The target is a fungal arginine--tRNA ligase.

Target sequence: METMTSFEGDTGPYLQYAHARLCSITRRAQLTSEEISNADLSLLTEPHALDLIRVISQYPDVVQNTLKTLEPATVLTYLFKMTHTLSSSYDHLRIMGSEKELMTARMALYDAARVVLNNGMRLLGLSPVERM

Starting nanobody, numbered sequentially along its chain: QGQLVESGGGLVQPGGSLRLSCADAGDFFSRTLDAWYRQAPGKERELVARIFWHTFENYADFVKGRFTISRDNAKSTLYLQMNSLKPEDTAMYYCARAIANTWTTLYWGQGTRVTVSA

Co-folded model of the target and the binder:
Amino acid sequence: METMTSFEGDTGPYLQYAHARLCSITRRAQLTSEEISNADLSLLTEPHALDLIRVISQYPDVVQNTLKTLEPATVLTYLFKMTHTLSSSYDHLRIMGSEKELMTARMALYDAARVVLNNGMRLLGLSPVERM
Amino acid sequence: QGQLVESGGGLVQPGGSLRLSCADAGDFFSRTLDAWYRQAPGKERELVARIFWHTFENYADFVKGRFTISRDNAKSTLYLQMNSLKPEDTAMYYCARAIANTWTTLYWGQGTRVTVSA
């Protein structure tokens, strides 16, 4: 517990804020799970979208490596990389005000980011919050 | 949760080509991460290529344009087209899939052997 707290510094609150922000974006989009599942992902062509896709797709490898080494710092380092990439994307991958098909594709990507962040935070022993 | 079965491995001369296939009993998600990994004798398993949500391809640096990952959703089959094969490509090749709703668990196949030698 103390090692985890010391290792994190302000990391726990930062990850929680990132998770809550993704949940807020999801709520504001007012898209159903079915709409998100049917998104046209070929519309995700911008560099910020591709960067985020690449980082998200690395997550299964990160989990496998963490299970081998039993070093939670591996997951934590990944989550900071992913949330940094995520934070850089918000001004470029706008949800509100975009055309419906593009908005839906961007939400599918943010939903995947939320799932990864949620799962990774739980591996670190955190309980992700939906609001802050 | 289908069972992943690789095929298409074999012995090939340097410069040759092989097409690996990975069959799945079903595709219960339209949004999967599919990948090919390889493991050479005495080495760690390493990523070769991945395709995210059937669209976004990503390749290990050593591939250098020689391999192409693809998926035929109608046949529920993942492919790896390997061209310009080198002796260092000799390895067991495995396909893997991450389920979107858990996203942390890779289902692995049993592997298919590729040997590149004169």

All structures and binding outcomes here are computed predictions, with no experiment behind them.

Round 1. Is N58I predicted to compromise recognition of the target?

Prediction: No, recognition improves. In the binder's CDR2, Asn58 only grazes target Arg54, whereas Ile58 rests against it, although binder Trp53 loses target Ala108. A nonpolar side chain probably suits the hydrocarbon stem of the arginine. This variant becomes the working design.

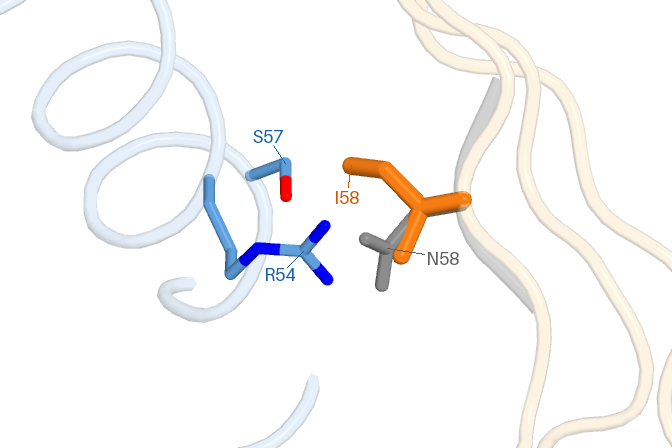
N58I beside target Arg54 and Ser57, with the old side chain gray, the new one orange and target residues blue. Each close-up shows one of several predicted models, with close polar atoms joined by dashes; the text follows the consensus of the predictions, so the two can differ.

Round 2. Would F56L strengthen the binder's modelled grip?

Prediction: No, it weakens the grip greatly. The ring of CDR2 Phe56 covers a hydrophobic patch of target Leu41, Leu44, Leu50 and Ile53, while leucine reaches only Ile53. Being nonpolar is apparently not enough without the ring's breadth, and Phe56 stays.

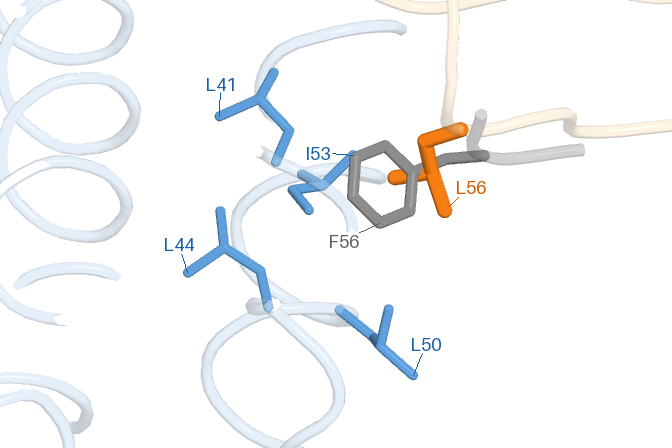
F56L with target Leu41, Leu44, Leu50 and Ile53.

Round 3. Is predicted binding enhanced by the F56P variant?

Prediction: No, it is sharply diminished. Proline also keeps only target Ile53 from that patch. Its compact ring probably cannot span the surface and may constrain the loop as well. The mutation is dropped.

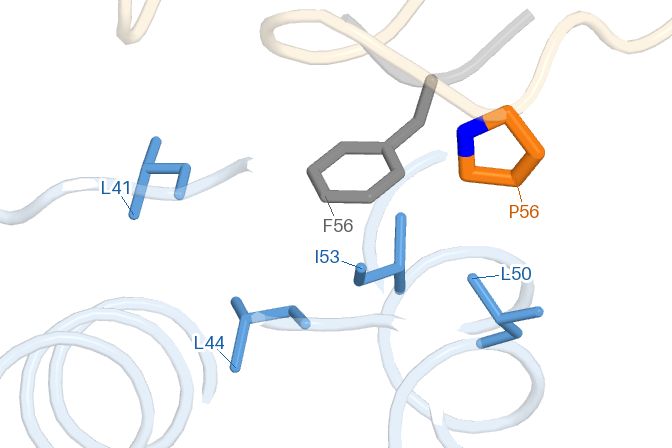
F56P with target Leu41, Leu44, Leu50 and Ile53.

Round 4. What is the expected binding outcome of F56Y?

Prediction: Probably diminished binding, though less severely than with leucine or proline. Tyrosine still lies against target Leu50 and Ile53, but trades nonpolar contact with Leu41 and Leu44 for hydrogen bonds to their backbone. Those bonds may not repay the cost of burying a hydroxyl, and the binder keeps Phe56.

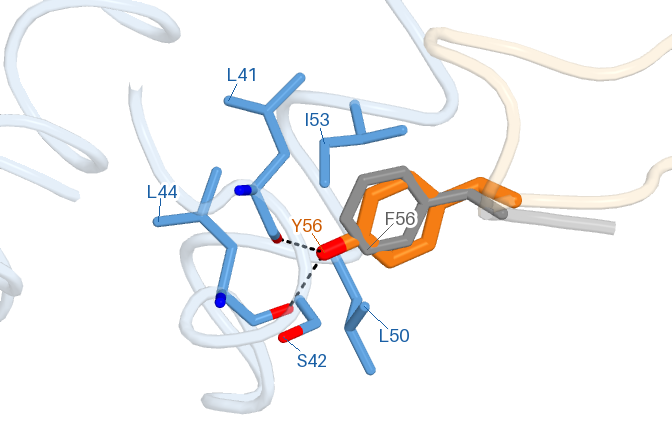
F56Y with target Leu41, Ser42, Leu44, Leu50 and Ile53.

Round 5. Relative to the working design, would R50Y+L106P be expected to raise or lower binding?

Prediction: Lower it, most likely by a lot. CDR2 Arg50 forms a salt bridge with target Asp61 and a hydrogen bond to the backbone of target Ser57, while CDR3 Leu106 leans on target Pro60 and Gln64. The variant cannot be placed reliably on the target, so its contacts are unknown. Neither mutation can be blamed alone, and both are dropped.

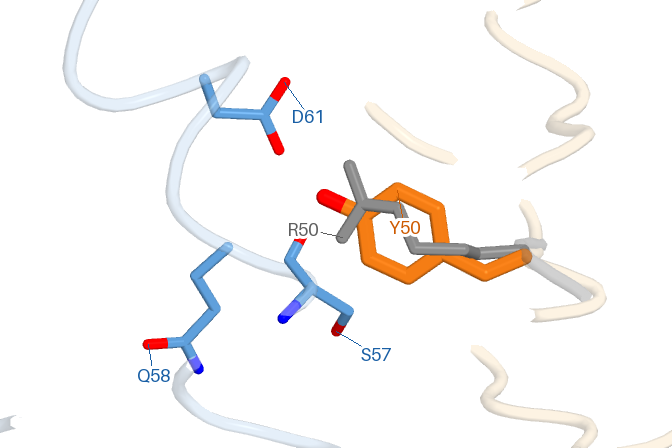
R50Y near target Ser57, Gln58 and Asp61, with the variant laid onto the earlier design's pose.

Round 6. Does S30Q+R50Q bring about stronger computed binding than that of the working design?

Prediction: Yes, stronger binding results. CDR1 Ser30 has no steady partner, and Gln30 just brushes target Ser37. Binder Gln50 keeps the hydrogen bond to the backbone of target Ser57 but gives up the salt bridge to Asp61, which suggests that the charge is dispensable. The credit cannot be divided, and both mutations join the working design.

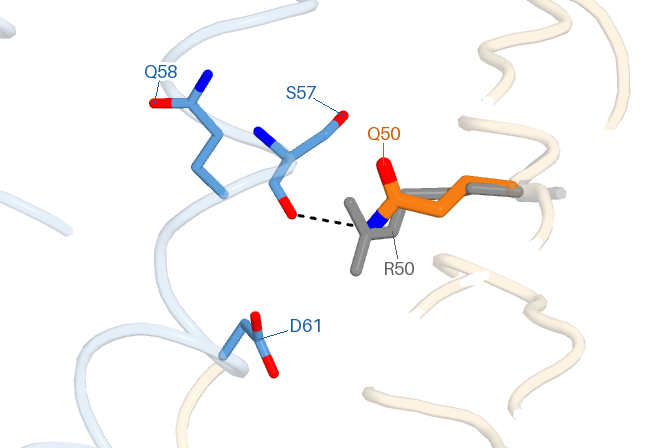
R50Q with target Ser57, Gln58 and Asp61.

Round 7. Does L106T compromise recognition in the model?

Prediction: No, recognition improves greatly. Binder Leu106 touches target Pro60 and Gln64, yet Thr106 makes no lasting contact. Meanwhile, binder Phe52 trades target Ile56 for Leu41, and binder Trp53 trades target Leu109 and Ala112 for Ile36 and Ser37. The smaller residue may let the binder settle into a better position. Thr106 is carried forward.

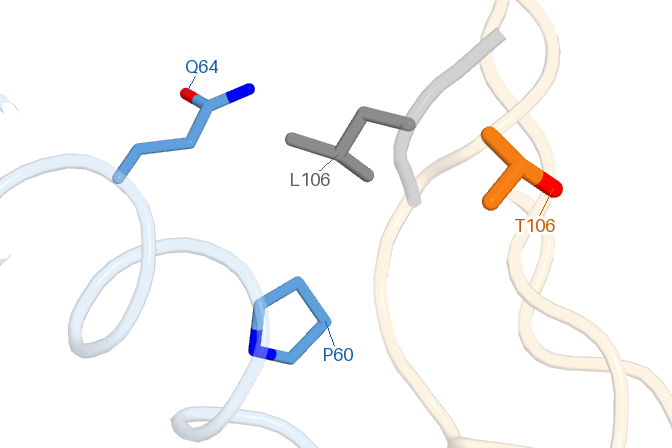
L106T with target Pro60 and Gln64.

Round 8. Would W53R strengthen the predicted grip on the target?

Prediction: No, binding stays roughly where it was. CDR2 Trp53 lies against target Ile36, Ser37, Leu41 and Ala108. Arginine stays against Ser37 and Leu41 and hydrogen bonds to the backbone of Ile36 and Ser37. Polar contacts seem to offset the lost ring, and the working design is unchanged.

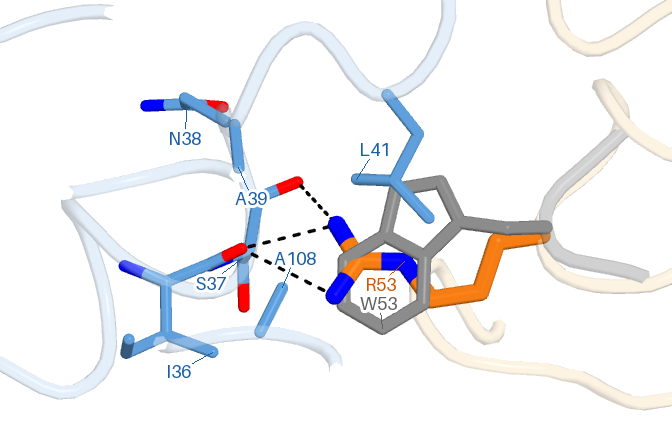
W53R with target residues including Ile36, Ser37, Leu41 and Ala108.

Round 9. Is modelled binding enhanced by the T55G+W103S variant?

Prediction: No, it is heavily diminished. CDR2 Thr55 meets target Ser42, and CDR3 Trp103 covers target Ala112, Val115 and Val116. The variant has no trustworthy bound arrangement. Losing side-chain surface is a plausible cause, but this round cannot separate the mutations, and neither is kept.

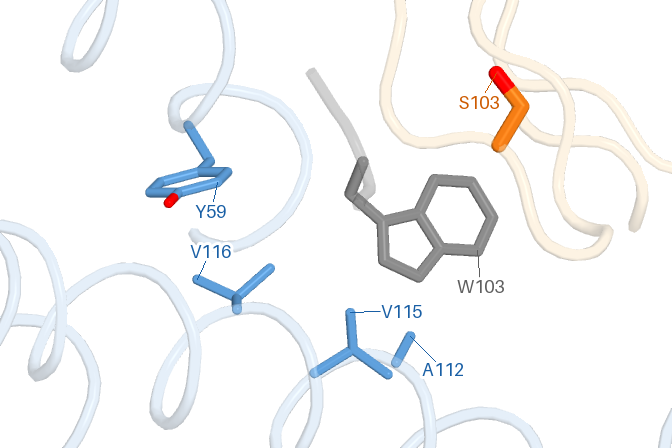
W103S near target Tyr59, Ala112, Val115 and Val116, with the variant laid onto the earlier design's pose.

Round 10. What is the expected binding outcome of W103I?

Prediction: Probably much diminished binding. Isoleucine loses the tryptophan's hold on target Ala112, Val115 and Val116 and finds no stable substitute. As at binder position 56, a smaller hydrophobic residue appears unable to replace a broad ring. Trp103 stays.

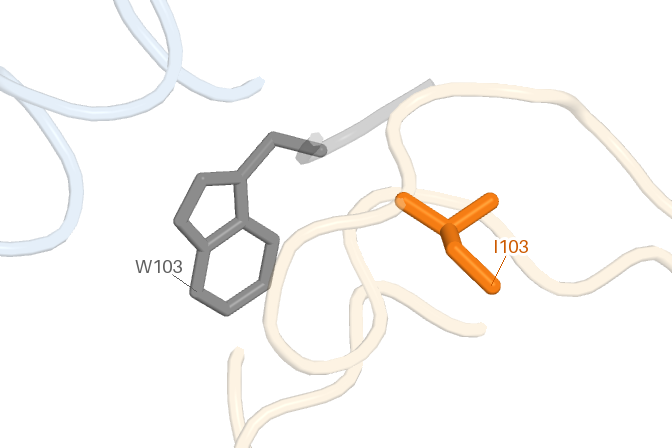
W103I with the old binder laid onto the new pose and no target residue close enough to draw.

Round 11. Against the working design, would T104Y be expected to raise or lower binding?

Prediction: Most likely lower it, and steeply. CDR3 Thr104 fits against target Tyr59 and Val63. Tyrosine keeps Tyr59 but swaps Val63 for Asn119, while binder Trp53 leaves target Ile36 and Ser37. The added bulk may shift the wider interface, so Thr104 is retained.

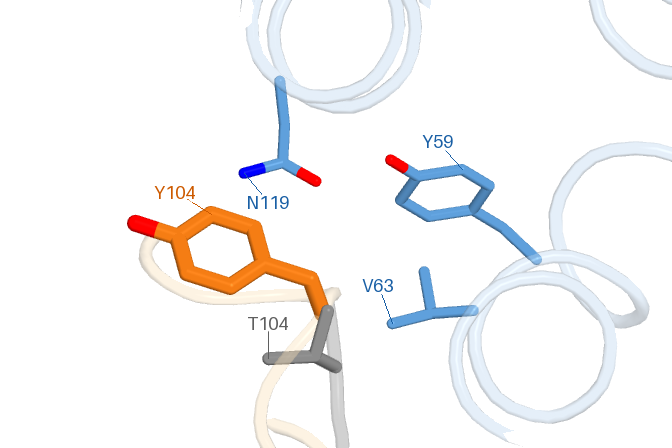
T104Y with target Tyr59, Val63 and Asn119.

Round 12. Does L33T bring about stronger predicted binding than the working design has?

Prediction: No, binding weakens considerably. CDR1 Leu33 sits against target Ser57 and Pro60, whereas threonine holds on to neither. The shorter, more polar side chain probably leaves a gap over this helical surface. Leu33 stays.

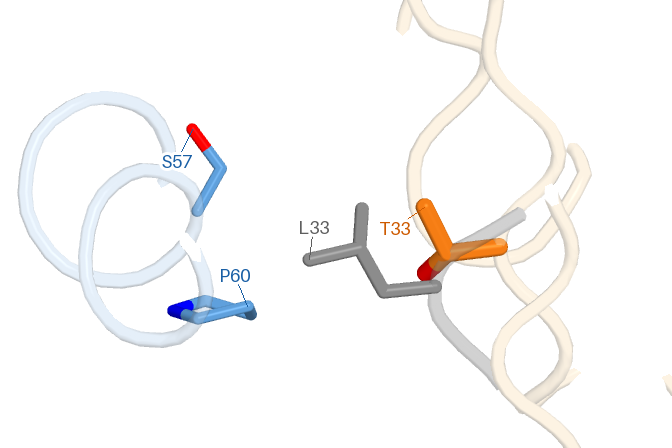
L33T with target Ser57 and Pro60.

Round 13. Is T102L expected to compromise recognition of the target?

Prediction: Yes, recognition is badly compromised. CDR3 Thr102 only skims target Tyr59, Val115 and Asn119, and leucine has no consistent contact, so the local change hardly explains the size of the loss. Binder Arg31, Gln50 and Phe52 each lose a contact, hinting at an indirect effect. The mutation is set aside.

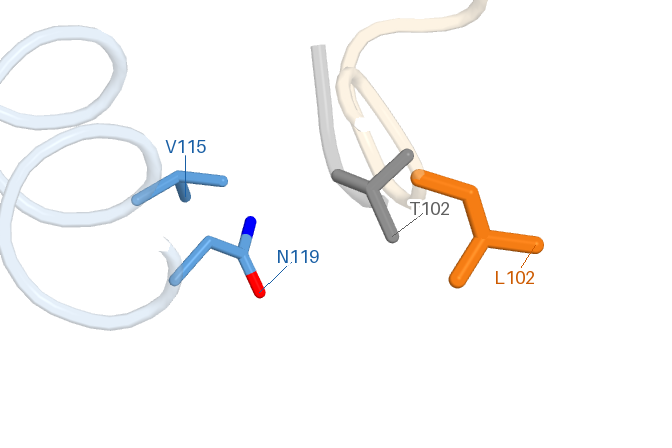
T102L with target Val115 and Asn119.

Round 14. Would T105I tighten the binder's computed grip?

Prediction: No, binding stays about the same. CDR3 Thr105 scarcely reaches target Pro60, while isoleucine settles against both Pro60 and Gln64. Binder Leu106 touched this same pair before its replacement, so covering it seems to be worth little. The working design keeps Thr105.

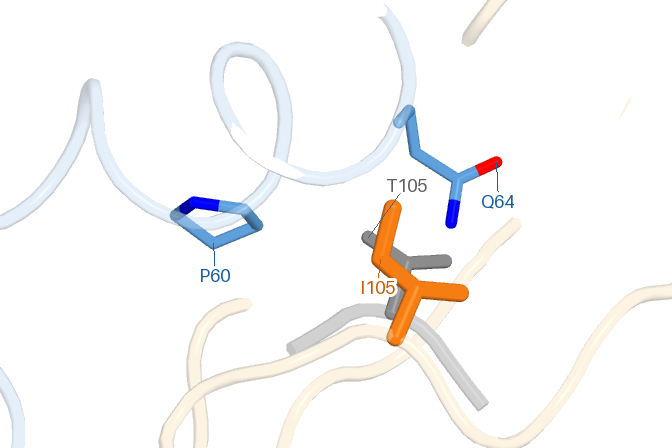
T105I with target Pro60 and Gln64.

Round 15. Is predicted binding enhanced by the R31G+F56S variant?

Prediction: No, it is severely diminished. CDR1 Arg31 touches target Ser37 and forms a salt bridge with target Asp111, while binder Phe56 covers the leucine-rich patch. No dependable complex emerges for the variant. Earlier rounds make the missing ring a suspect, but the missing charge may matter too. Both mutations are discarded.

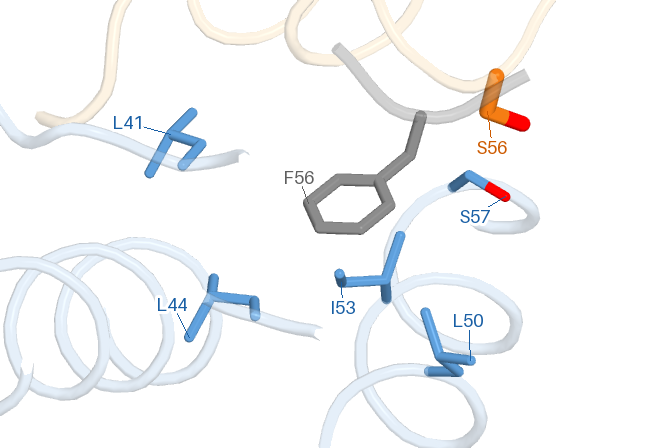
F56S with target Leu41, Leu44, Leu50, Ile53 and Ser57.

Round 16. What is the expected binding outcome of Q50Y+F56Y?

Prediction: Probably far weaker binding. The variant's placement is too uncertain to tell what becomes of binder Gln50's hydrogen bond to target Ser57 or of the contacts made by binder Phe56. F56Y alone costs less in an earlier working design, which suggests that tyrosine also fits poorly at binder position 50, though that mutation is not isolated. Neither is adopted.

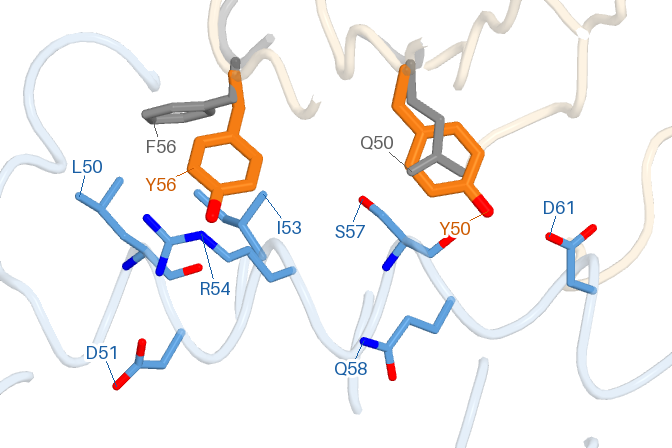
Q50Y+F56Y near target Leu50, Ile53, Arg54, Ser57 and Asp61, with the variant laid onto the earlier design's pose.

Round 17. Relative to the working design, would F52M be expected to raise or lower binding?

Prediction: Lower it, most likely. CDR2 Phe52 spans target Leu41 and Ile53, while methionine keeps Ile53 and turns to Ile56 and Ser57. Binder Arg31 gains hydrogen bonds to the target backbone, but binder Trp53 loses target Ile36, Ser37 and Ala108. The rigid ring may help position its neighbour, and Phe52 stays.

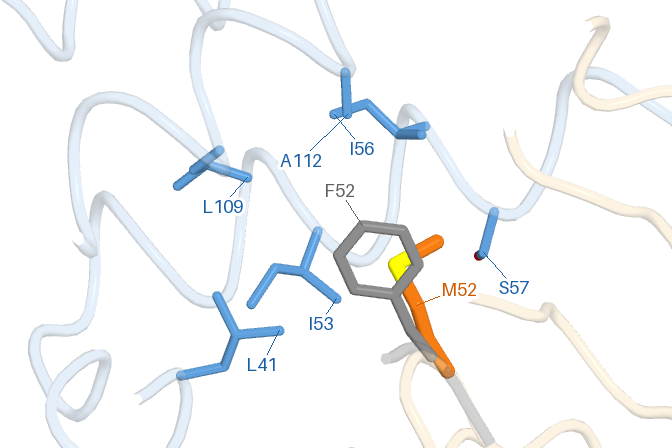
F52M with target residues including Leu41, Ile53, Ile56 and Ser57.

Round 18. Does N101P bring about stronger modelled binding than that of the working design?

Prediction: No, binding weakens greatly. Asparagine and proline alike make only glancing contact with target Val115 and Asn119, so the direct contacts do not explain the result. Proline may reshape CDR3, which would fit the contacts lost by binder Gln50, Phe52 and Trp53. Asn101 is retained.

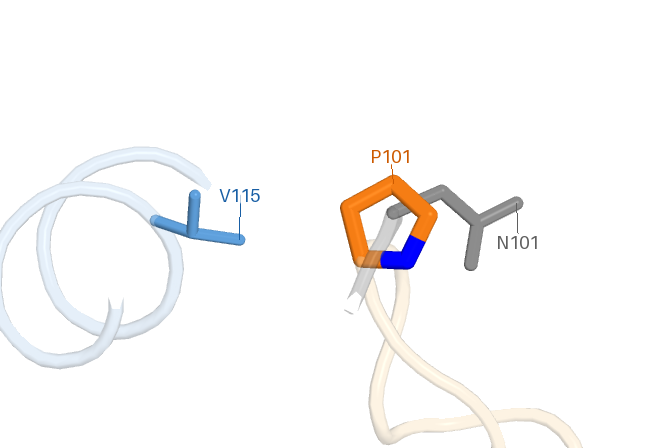
N101P with target Val115.

The best design overall is the one from round 7, carrying S30Q+R50Q+N58I+L106T. It is predicted to bind far better than the start, with a confidently modelled interface.

Final sequence: QGQLVESGGGLVQPGGSLRLSCADAGDFFQRTLDAWYRQAPGKERELVAQIFWHTFEIYADFVKGRFTISRDNAKSTLYLQMNSLKPEDTAMYYCARAIANTWTTTYWGQGTRVTVSA

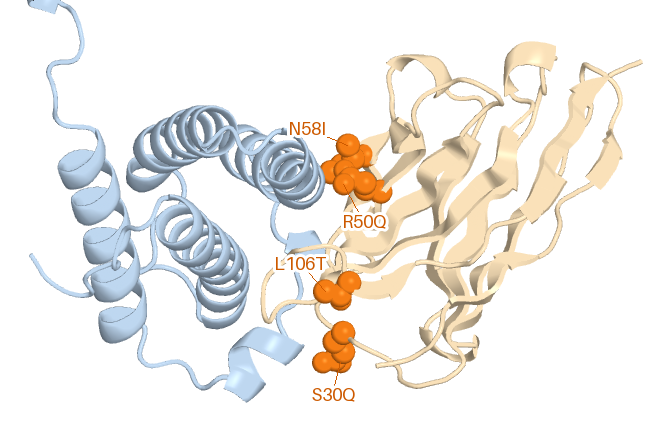
The whole final complex, with the target pale blue, the binder pale orange and the side chains that differ from the start as orange spheres.

On this target, the predictions favor broad aromatic side chains over the hydrophobic patches. Binder Phe56 covers target Leu41, Leu44, Leu50 and Ile53 with binder Phe52 alongside, and binder Trp103 covers target Ala112, Val115 and Val116. They also favor nonpolar Leu33 against target Ser57 and Pro60, nonpolar Ile58 against target Arg54, and compact Thr104 against target Tyr59 and Val63.

Polar contacts complete the modelled interface. Binder Gln50 hydrogen bonds to the backbone of target Ser57, binder Arg31 pairs with target Asp111, and framework Tyr37 and Glu44 meet target Asp61 and Lys68 respectively, though none of these is tested alone. Binder position 53 accepts tryptophan or arginine, position 105 accepts threonine or isoleucine, and position 106 does better with threonine than leucine despite losing contact.

The predictions argue against replacing the rings at binder positions 52, 56 and 103, adding a hydroxyl at 56, shortening Leu33, enlarging Thr102 or Thr104, placing proline at 101 and, more tentatively, placing tyrosine at 50.